# Fitting a nanobody to a DinB-like protein

A surface that mixes charged and nonpolar groups sets a binder two tasks at once. It must cover hydrocarbon closely enough to exclude water, yet leave each polar group either solvated or paired. The site considered here, formed largely by helices and loops of a DinB-like domain-containing protein from Flavobacteriaceae, poses this problem to a 115-residue nanobody. All structures and binding effects described below are computed, and none is measured.

Target sequence: MKTLDITTLQNALNDIESYLPNSEVVNTNVSKVNVSWHLDHSLKVINAVVTNIENSDPTKYINNFSFLGRIVFALNYIPRGKGKAPKSVIPNEIILIDDIKIQLAEARERIKIIPTLDKNAFFKHPLFGNVNTARVIKFLDAHTNHHLKIMKSILKS

Starting nanobody: QLQLVESGGGLVQAGGSMRLSCAASRNIEGLIVGWHRQAPGKQRELVAKIFLRITIYADSVKGRFTISRDNTKNTVYLQMNSLKVEDTAVYYCAAYDVILDELYWGQGTQVTVSS

The two are predicted to dock like this:
């Protein structure tokens, strides 16, 4: 079994950390939500996905990962601030930088679990289908870098 | 599908304590879980929520209420101390799955604080 390399996720988390000083910056031409929302959301997805795949039953894995899901992934991870908020987002919720830092520390530890998972561990994605251990690193890297790109754009004048 | 069932509500005197429980039909680790409340004639508001080790409280309940969870029992708790008449409301358990973008609600439990 090939050992999975988490270096790309570690680098993405370092990039997330680099945006912390600008967490309150907003640019409504780019995103209806500020940098802190993108930081918080990215870390929640990382931590939730790793928890979900760790708790999965590998004996129930079915390889149904869709090619269309890969394409739609780039479109579906645009923040809903331009059209709608996520269902759990409370209007005017303040996202504390200290809570982001706690999530970042948790994510740095949780991603180390990925190489130890059964190859058939998985989480269910509404568009991609079952995302197994071999694909989860690419999924998290693509999702996180989508938000990093938005944050970079927010900071441009 | 996730089902949430609240219990533990009832009548309590001001200054008293009460603990609410919310039983989930499956594993809630990795979900954002919490409690909201709705007083008569008012909008539903966040009381407390927990994600992994992070807890967030409404200002009106900080220092009096404590959210916790037991992942082995798929249960979320709200310990309510130093209760006030203004804490009277229907309390709802909620869970949010950030991966699926799905929000689940319980049916609610009444908490009445008498003076």
């Amino acid at each position: 079994m090939k050992t999975l390399d988490i270096t790309t996720l570690q680098n993405a988390l370092n990039d997330i950390e680099s945006y912390l000083p600008n967490s309150e910056v907003v640019n409504t031409n780019v995103s209806k939500v500020n940098v802190s929302w993108h930081l918080d959301h990215s870390l929640k997805v990382i931590n939730a996905v790793v928890t979900n795949i760790e708790n999965s039953d590998p004996t129930k894995y079915i390889n149904n990962f869709s090619f269309l899901g890969r394409i739609v992934f780039a479109l579906n991870y645009i923040p809903r601030g331009k059209g709608k908020a996520p269902k759990s987002v409370i209007p005017n919720e303040i996202i504390l930088i200290d809570d982001i830092k706690i999530q970042l520390a948790e994510a740095r530890e949780r991603i180390k679990i990925i190489p130890t998972l059964d190859k058939n561990a998985f989480f269910k994605h509404p568009l991609f289908g079952n995302v197994n251990t071999a694909r989860v690193i690419k999924f998290l890297d693509a999702h996180t870098n989508h938000h990093l790109k938005i944050m970079k754009s927010i900071l441009k004048s | 599908q996730l089902q949430l069932v609240e219990s533990g509500g009832g009548l309590v005197q001001a200054g008293g304590s009460m603990r609410l429980s919310c039983a989930a039909s499956r594993n809630i680790e990795g979900l954002i879980v919490g409690w909201h409340r709705q007083a008569p004639g008012k909008q539903r508001e966040l009381v407390a929520k927990i994600f992994l080790r992070i807890t967030i409280y409404a200002d009106s309940v900080k220092g009096r209420f404590t959210i916790s969870r037991d992942n082995t029992k798929n249960t979320v708790y709200l310990q309510m101390n130093s209760l006030k008449v203004e804490d009277t409301a229907v309390y709802y358990c909620a869970a949010y799955d950030v991966i699926l973008d799905e929000l689940y609600w319980g049916q609610g439990t009444q908490v009445t604080v008498s003076s």

Numbering runs sequentially along each chain and follows no antibody scheme. Target residues are always labeled as such, and all others belong to the binder, whose binding loops are CDR1, CDR2 and CDR3. Each step is made from, and compared with, the parent: the best design so far.

## CDR2 and the neighboring loops

Step 1. L52G pushes predicted binding downward. In the parent, L52 of CDR2 rests against target N47 and R110, whereas glycine keeps no lasting contact. Even polar side chains offer surface for packing, and losing that packing, perhaps along with some loop rigidity, probably explains the decline.

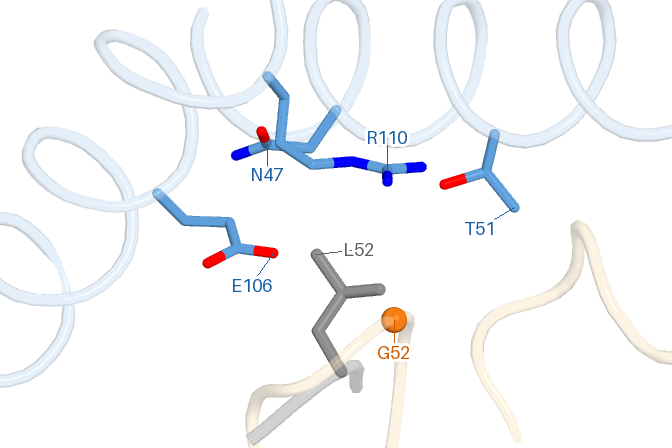
L52G beside target N47, T51, E106 and R110, with the old side chain in gray, the new residue in orange and the target's residues in blue. Each close-up shows one of several predicted models, with close polar atoms joined by dashes; the discussion ignores those that don't recur across predictions.

Step 2. The computed affinity of the K49H variant comes out far behind the parent's. K49 in CDR2 forms a salt bridge with target E93, and with histidine the complex cannot be modeled reliably. Shorter and mostly uncharged at neutral pH, histidine is presumably a poor partner for the carboxylate.

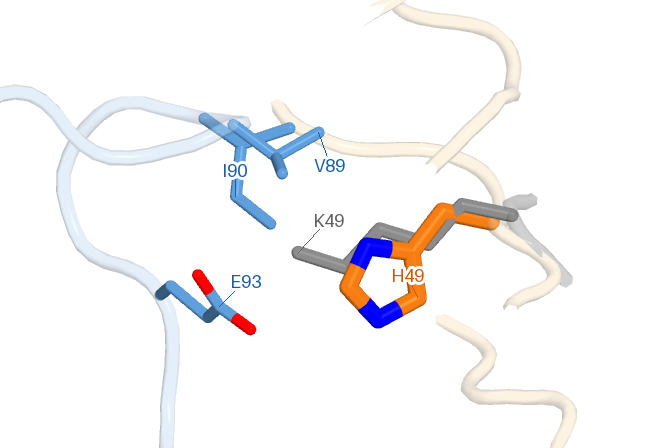
K49H with target V89, I90 and E93.

Step 3. Carrying E29S+I99W, the binder is predicted to bind much worse than the parent. E29 in CDR1 lies against target T51 and hydrogen-bonds to target N55, while I99 in CDR3 nestles among target A48, V49, N52 and F123. The variant has no dependable placement. Serine may be too short or tryptophan too bulky, but the pair does not separate these causes.

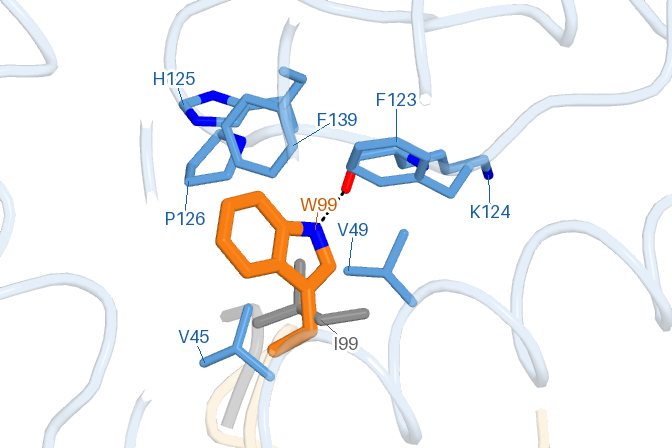
I99W with nearby target residues, including V45, V49, F123 and P126.

Step 4. I54K weakens predicted binding. I54 in CDR2 contacts target D99, I102 and Q103, and lysine trades this packing for a salt bridge to target D99. Elsewhere, Y96 and E102 gain contacts with target K87, while F51 loses target N47 and I99 loses target N52. Ion pairs carry a desolvation cost, and these apparently fail to repay the lost packing.

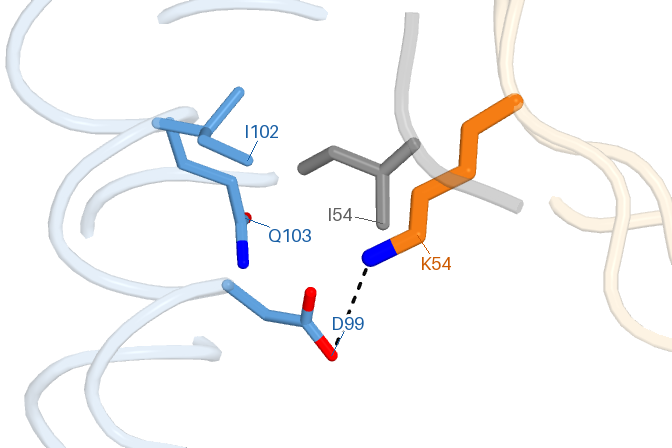
I54K with target D99, I102 and Q103.

## CDR3 and the surface it covers

Step 5. With I99D, modeled binding gets much worse. The isoleucine's contacts, including target A48, V49 and F123, are largely nonpolar, and the aspartate variant yields no trustworthy bound structure. A likely reason is that a carboxylate here would have to shed water without gaining a compensating positive charge.

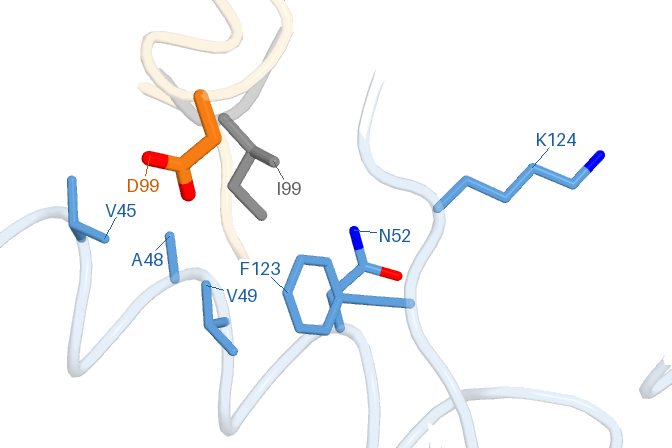
I99D laid onto the parent's pose, with target V45, A48, V49, N52, F123 and K124.

Step 6. G30M+L103I drives predicted binding sharply downward. G30 in CDR1 only grazes target A48 and T51, and L103 in CDR3 leans on target K87. The variant cannot be placed with confidence. Methionine might crowd the helix facing position 30, although this step alone cannot assign the loss to either edit.

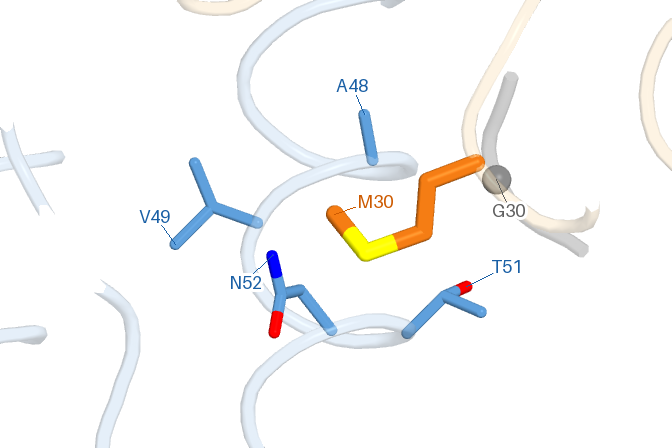
G30M with target A48, V49, T51 and N52.

Step 7. The V98T+D101E variant falls behind the parent in computed affinity. Within CDR3, V98 packs against target V45, and D101 hydrogen-bonds to the backbone of target K87. Both replacements make only glancing contacts. Threonine puts a hydroxyl where a methyl was, and glutamate's extra carbon may misalign the hydrogen bond, so either could be responsible.

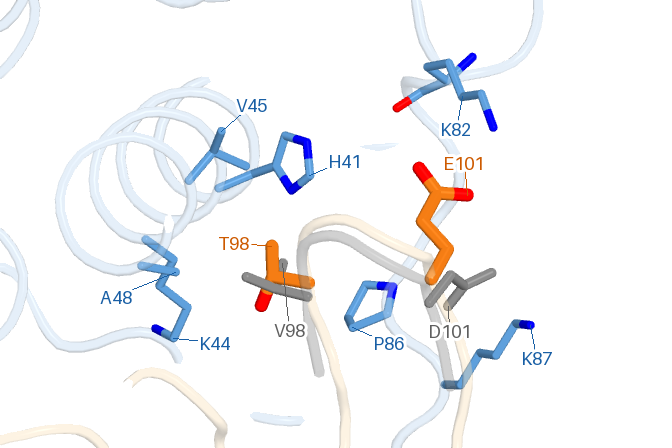
V98T+D101E with target residues including H41, K44, V45, K82 and K87.

Step 8. With V98L+I99F, the binder is expected to bind far less well than the parent. The original pair covers target V45 and the adjoining patch around target V49, while the new pair gives no reliable pose. Both edits preserve hydrophobicity and add volume, which suggests that space is limited at one or both positions.

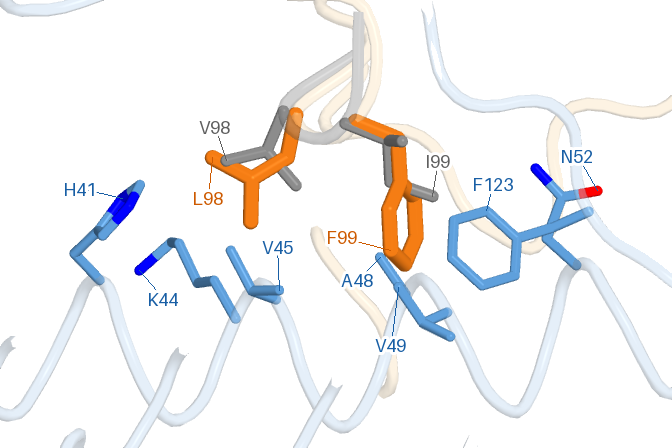
V98L+I99F laid onto the parent's pose, with target residues including V45, A48, V49 and F123.

Step 9. D101W greatly weakens modeled binding. The edit removes the carboxylate that can accept a hydrogen bond from the backbone of target K87, and the binder's placement becomes uncertain. The lost bond, the large indole ring or both may be the cause. The starting design remains the parent.

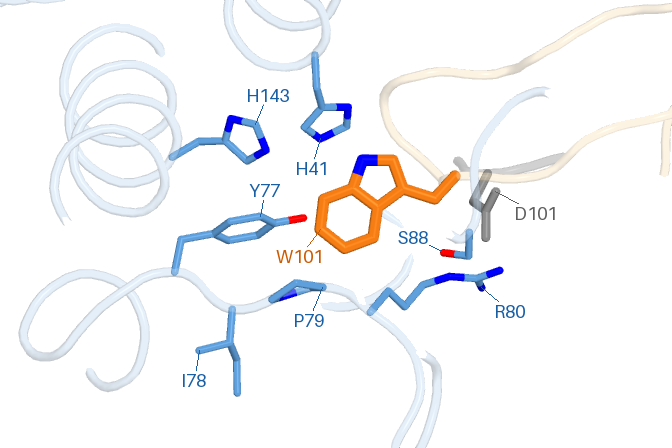
D101W with target residues including H41, Y77, R80 and S88.

## CDR2 and the target's acidic residues

Step 10. With I54V, predicted binding gets better. Valine is one carbon smaller but retains the packing against target D99, I102 and Q103, and Y96 in CDR3 gains contact with target K87. The smaller residue may let the binder seat more comfortably, though the unchanged local partners do not explain the gain. I54V is carried forward.

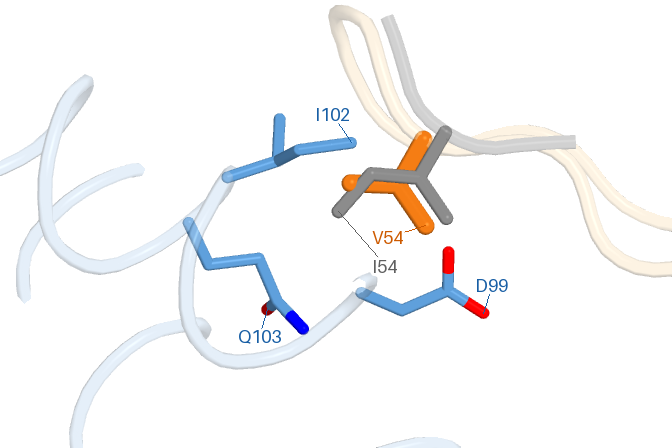
I54V with target D99, I102 and Q103.

Step 11. R53Y sends computed binding steeply downward. In the new parent, R53 of CDR2 touches target I102 and forms a salt bridge with target E106. Tyrosine merely lies against that glutamate. V54 also loses target Q103, and D101 loses its backbone hydrogen bond, suggesting that the ion pair helps position the wider interface.

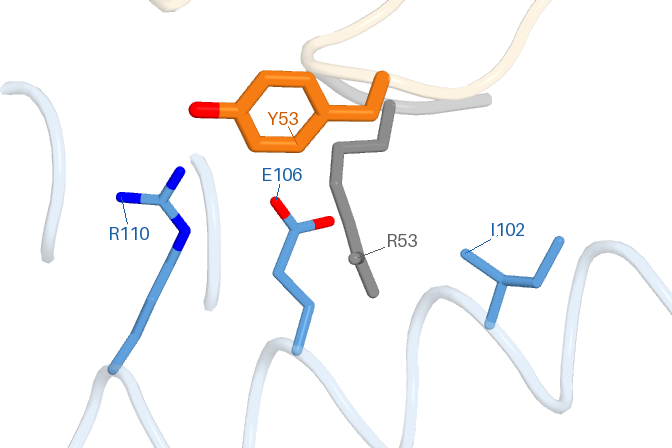
R53Y with target I102, E106 and R110.

Step 12. The K49V variant trails the parent by a wide margin in predicted affinity. Valine cannot form the salt bridge with target E93, and no convincing pose emerges. Since histidine and valine are chemically unlike yet both fare badly, the simplest inference is that position 49 needs lysine's charge and reach.

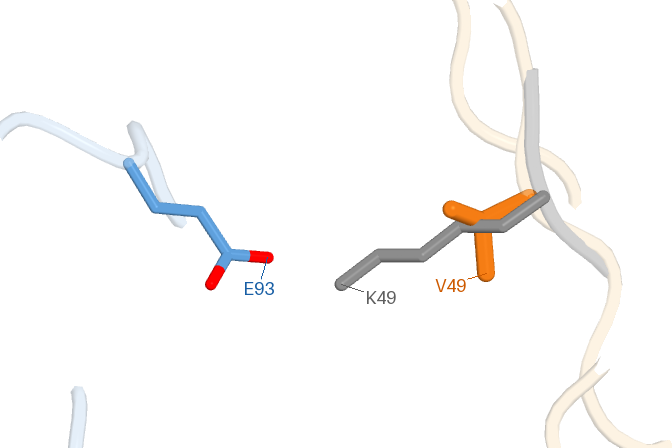
K49V laid onto the parent's pose, with target E93.

## CDR1 and the surrounding contacts

Step 13. Carrying I32A, the binder is predicted to bind much more weakly than the parent. I32 in CDR1 sits against target K44, whereas alanine holds no steady contact. Lysine has a long hydrocarbon stem beneath its charge, and isoleucine plausibly covers surface there that a lone methyl cannot reach.

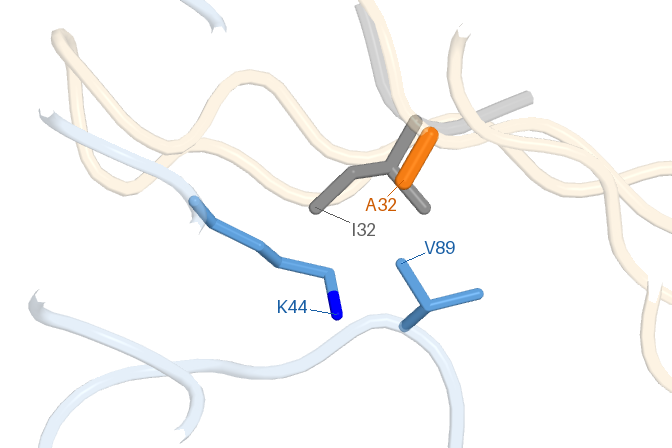
I32A with target K44 and V89.

Step 14. L52Y+Y96L severely weakens predicted binding. Position 52 keeps target R110 but exchanges target N47 for target T51. Position 96 keeps target S88 and loses target K87. The whole binder also shifts, so the loss may reflect a poorer overall fit and cannot be assigned to one edit.

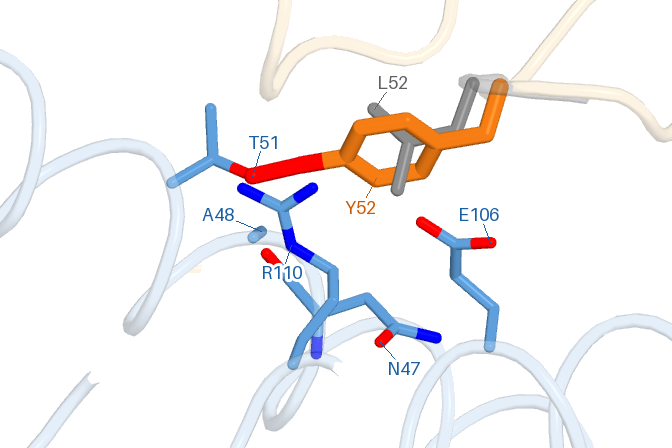
L52Y with target N47, A48, T51, E106 and R110.

Step 15. With E29N, modeled binding gets worse. Glutamate's packing against target T51 and hydrogen bond to target N55 give way to faint contacts with target T51, N52 and N55, and V54 loses target Q103. Asparagine can form hydrogen bonds, but probably lacks the reach or charge to do so usefully here. Serine in step 3 shares both limitations.

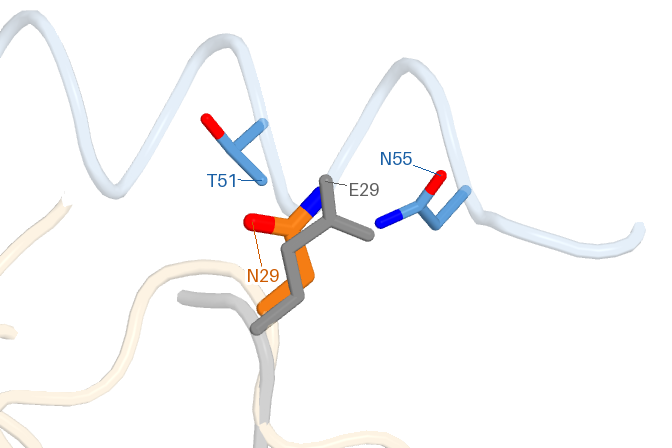
E29N with target T51 and N55.

Step 16. G30A+L103I pushes predicted binding upward. Where glycine only skims the helix, alanine packs against target A48 and T51. I103 settles against target K87, which L103 just brushes in this parent, while Y96 loses its contact with that lysine. Both edits are carried forward. The contrast with step 6 suggests that position 30 has room for a methyl group but not for methionine, although the parents differ at position 54.

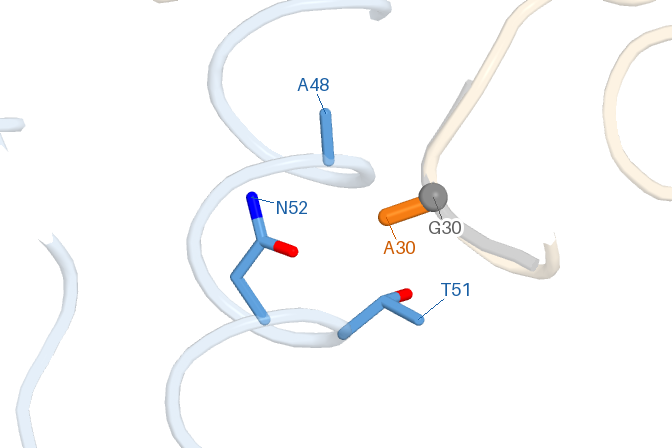
G30A with target A48, T51 and N52.

Step 17. The computed affinity of the I103L variant comes out about even with the parent's. Restoring leucine gives up steady contact with target K87 at little apparent cost. This reversal separates the edits of step 16 and points to G30A as the main source of that gain. The parent keeps I103.

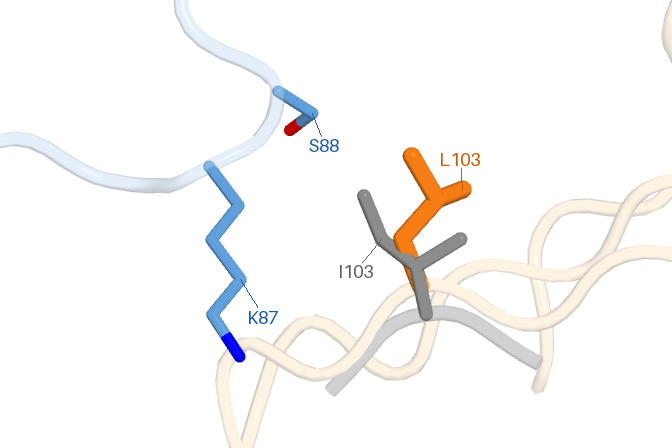
I103L with target K87 and S88.

Step 18. Carrying I56N, the binder is predicted to bind better than the parent. I56 in CDR2 has no persistent partner, whereas asparagine hydrogen-bonds to target D99. An amide is a good donor to a carboxylate, and this added bond probably accounts for the improvement. I56N is retained.

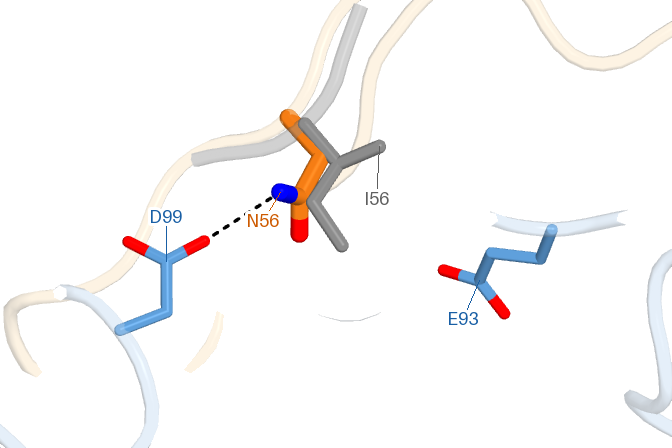
I56N with target E93 and D99.

## The interface as a whole

The best design in the series carries G30A+I54V+I56N+L103I. It ranks far above the start in predicted binding, and its interface is modeled with confidence.

Final nanobody: QLQLVESGGGLVQAGGSMRLSCAASRNIEALIVGWHRQAPGKQRELVAKIFLRVTNYADSVKGRFTISRDNTKNTVYLQMNSLKVEDTAVYYCAAYDVILDEIYWGQGTQVTVSS

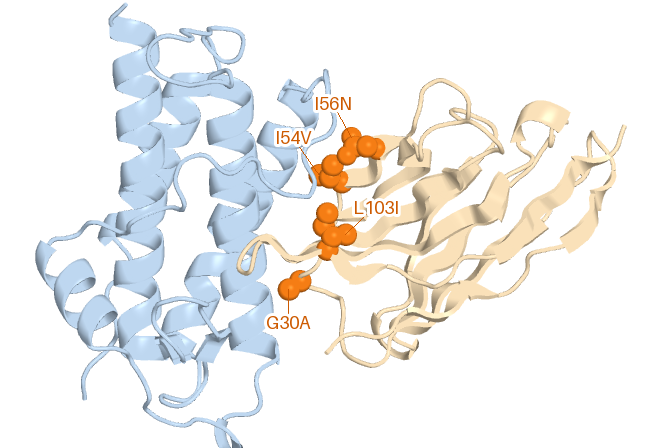
The final complex, with the target in pale blue, the binder in pale orange and the side chains that differ from the start as orange spheres.

The predictions favor nonpolar side chains of closely matched size: I99 against target A48, V49 and F123, V98 against target V45, I32 against target K44, and L52 against target N47 and R110. Alanine appears to suit position 30 and valine position 54, while position 103 accepts leucine or isoleucine. F51, L100 and framework L46 also contact the target, but their preferences are untested.

Among polar groups, the predictions favor long, positive side chains at 49 and 53 for target E93 and E106. They also favor hydrogen bonds from E29 to target N55, from N56 to target D99, and from D101 to the backbone of target K87. They argue against removing either salt bridge, placing charge at 54 or 99, trimming 32 or 52, and putting a large ring at 101. Bulky residues at 30, 98 and 99 also look unfavorable, though that evidence comes only from paired edits.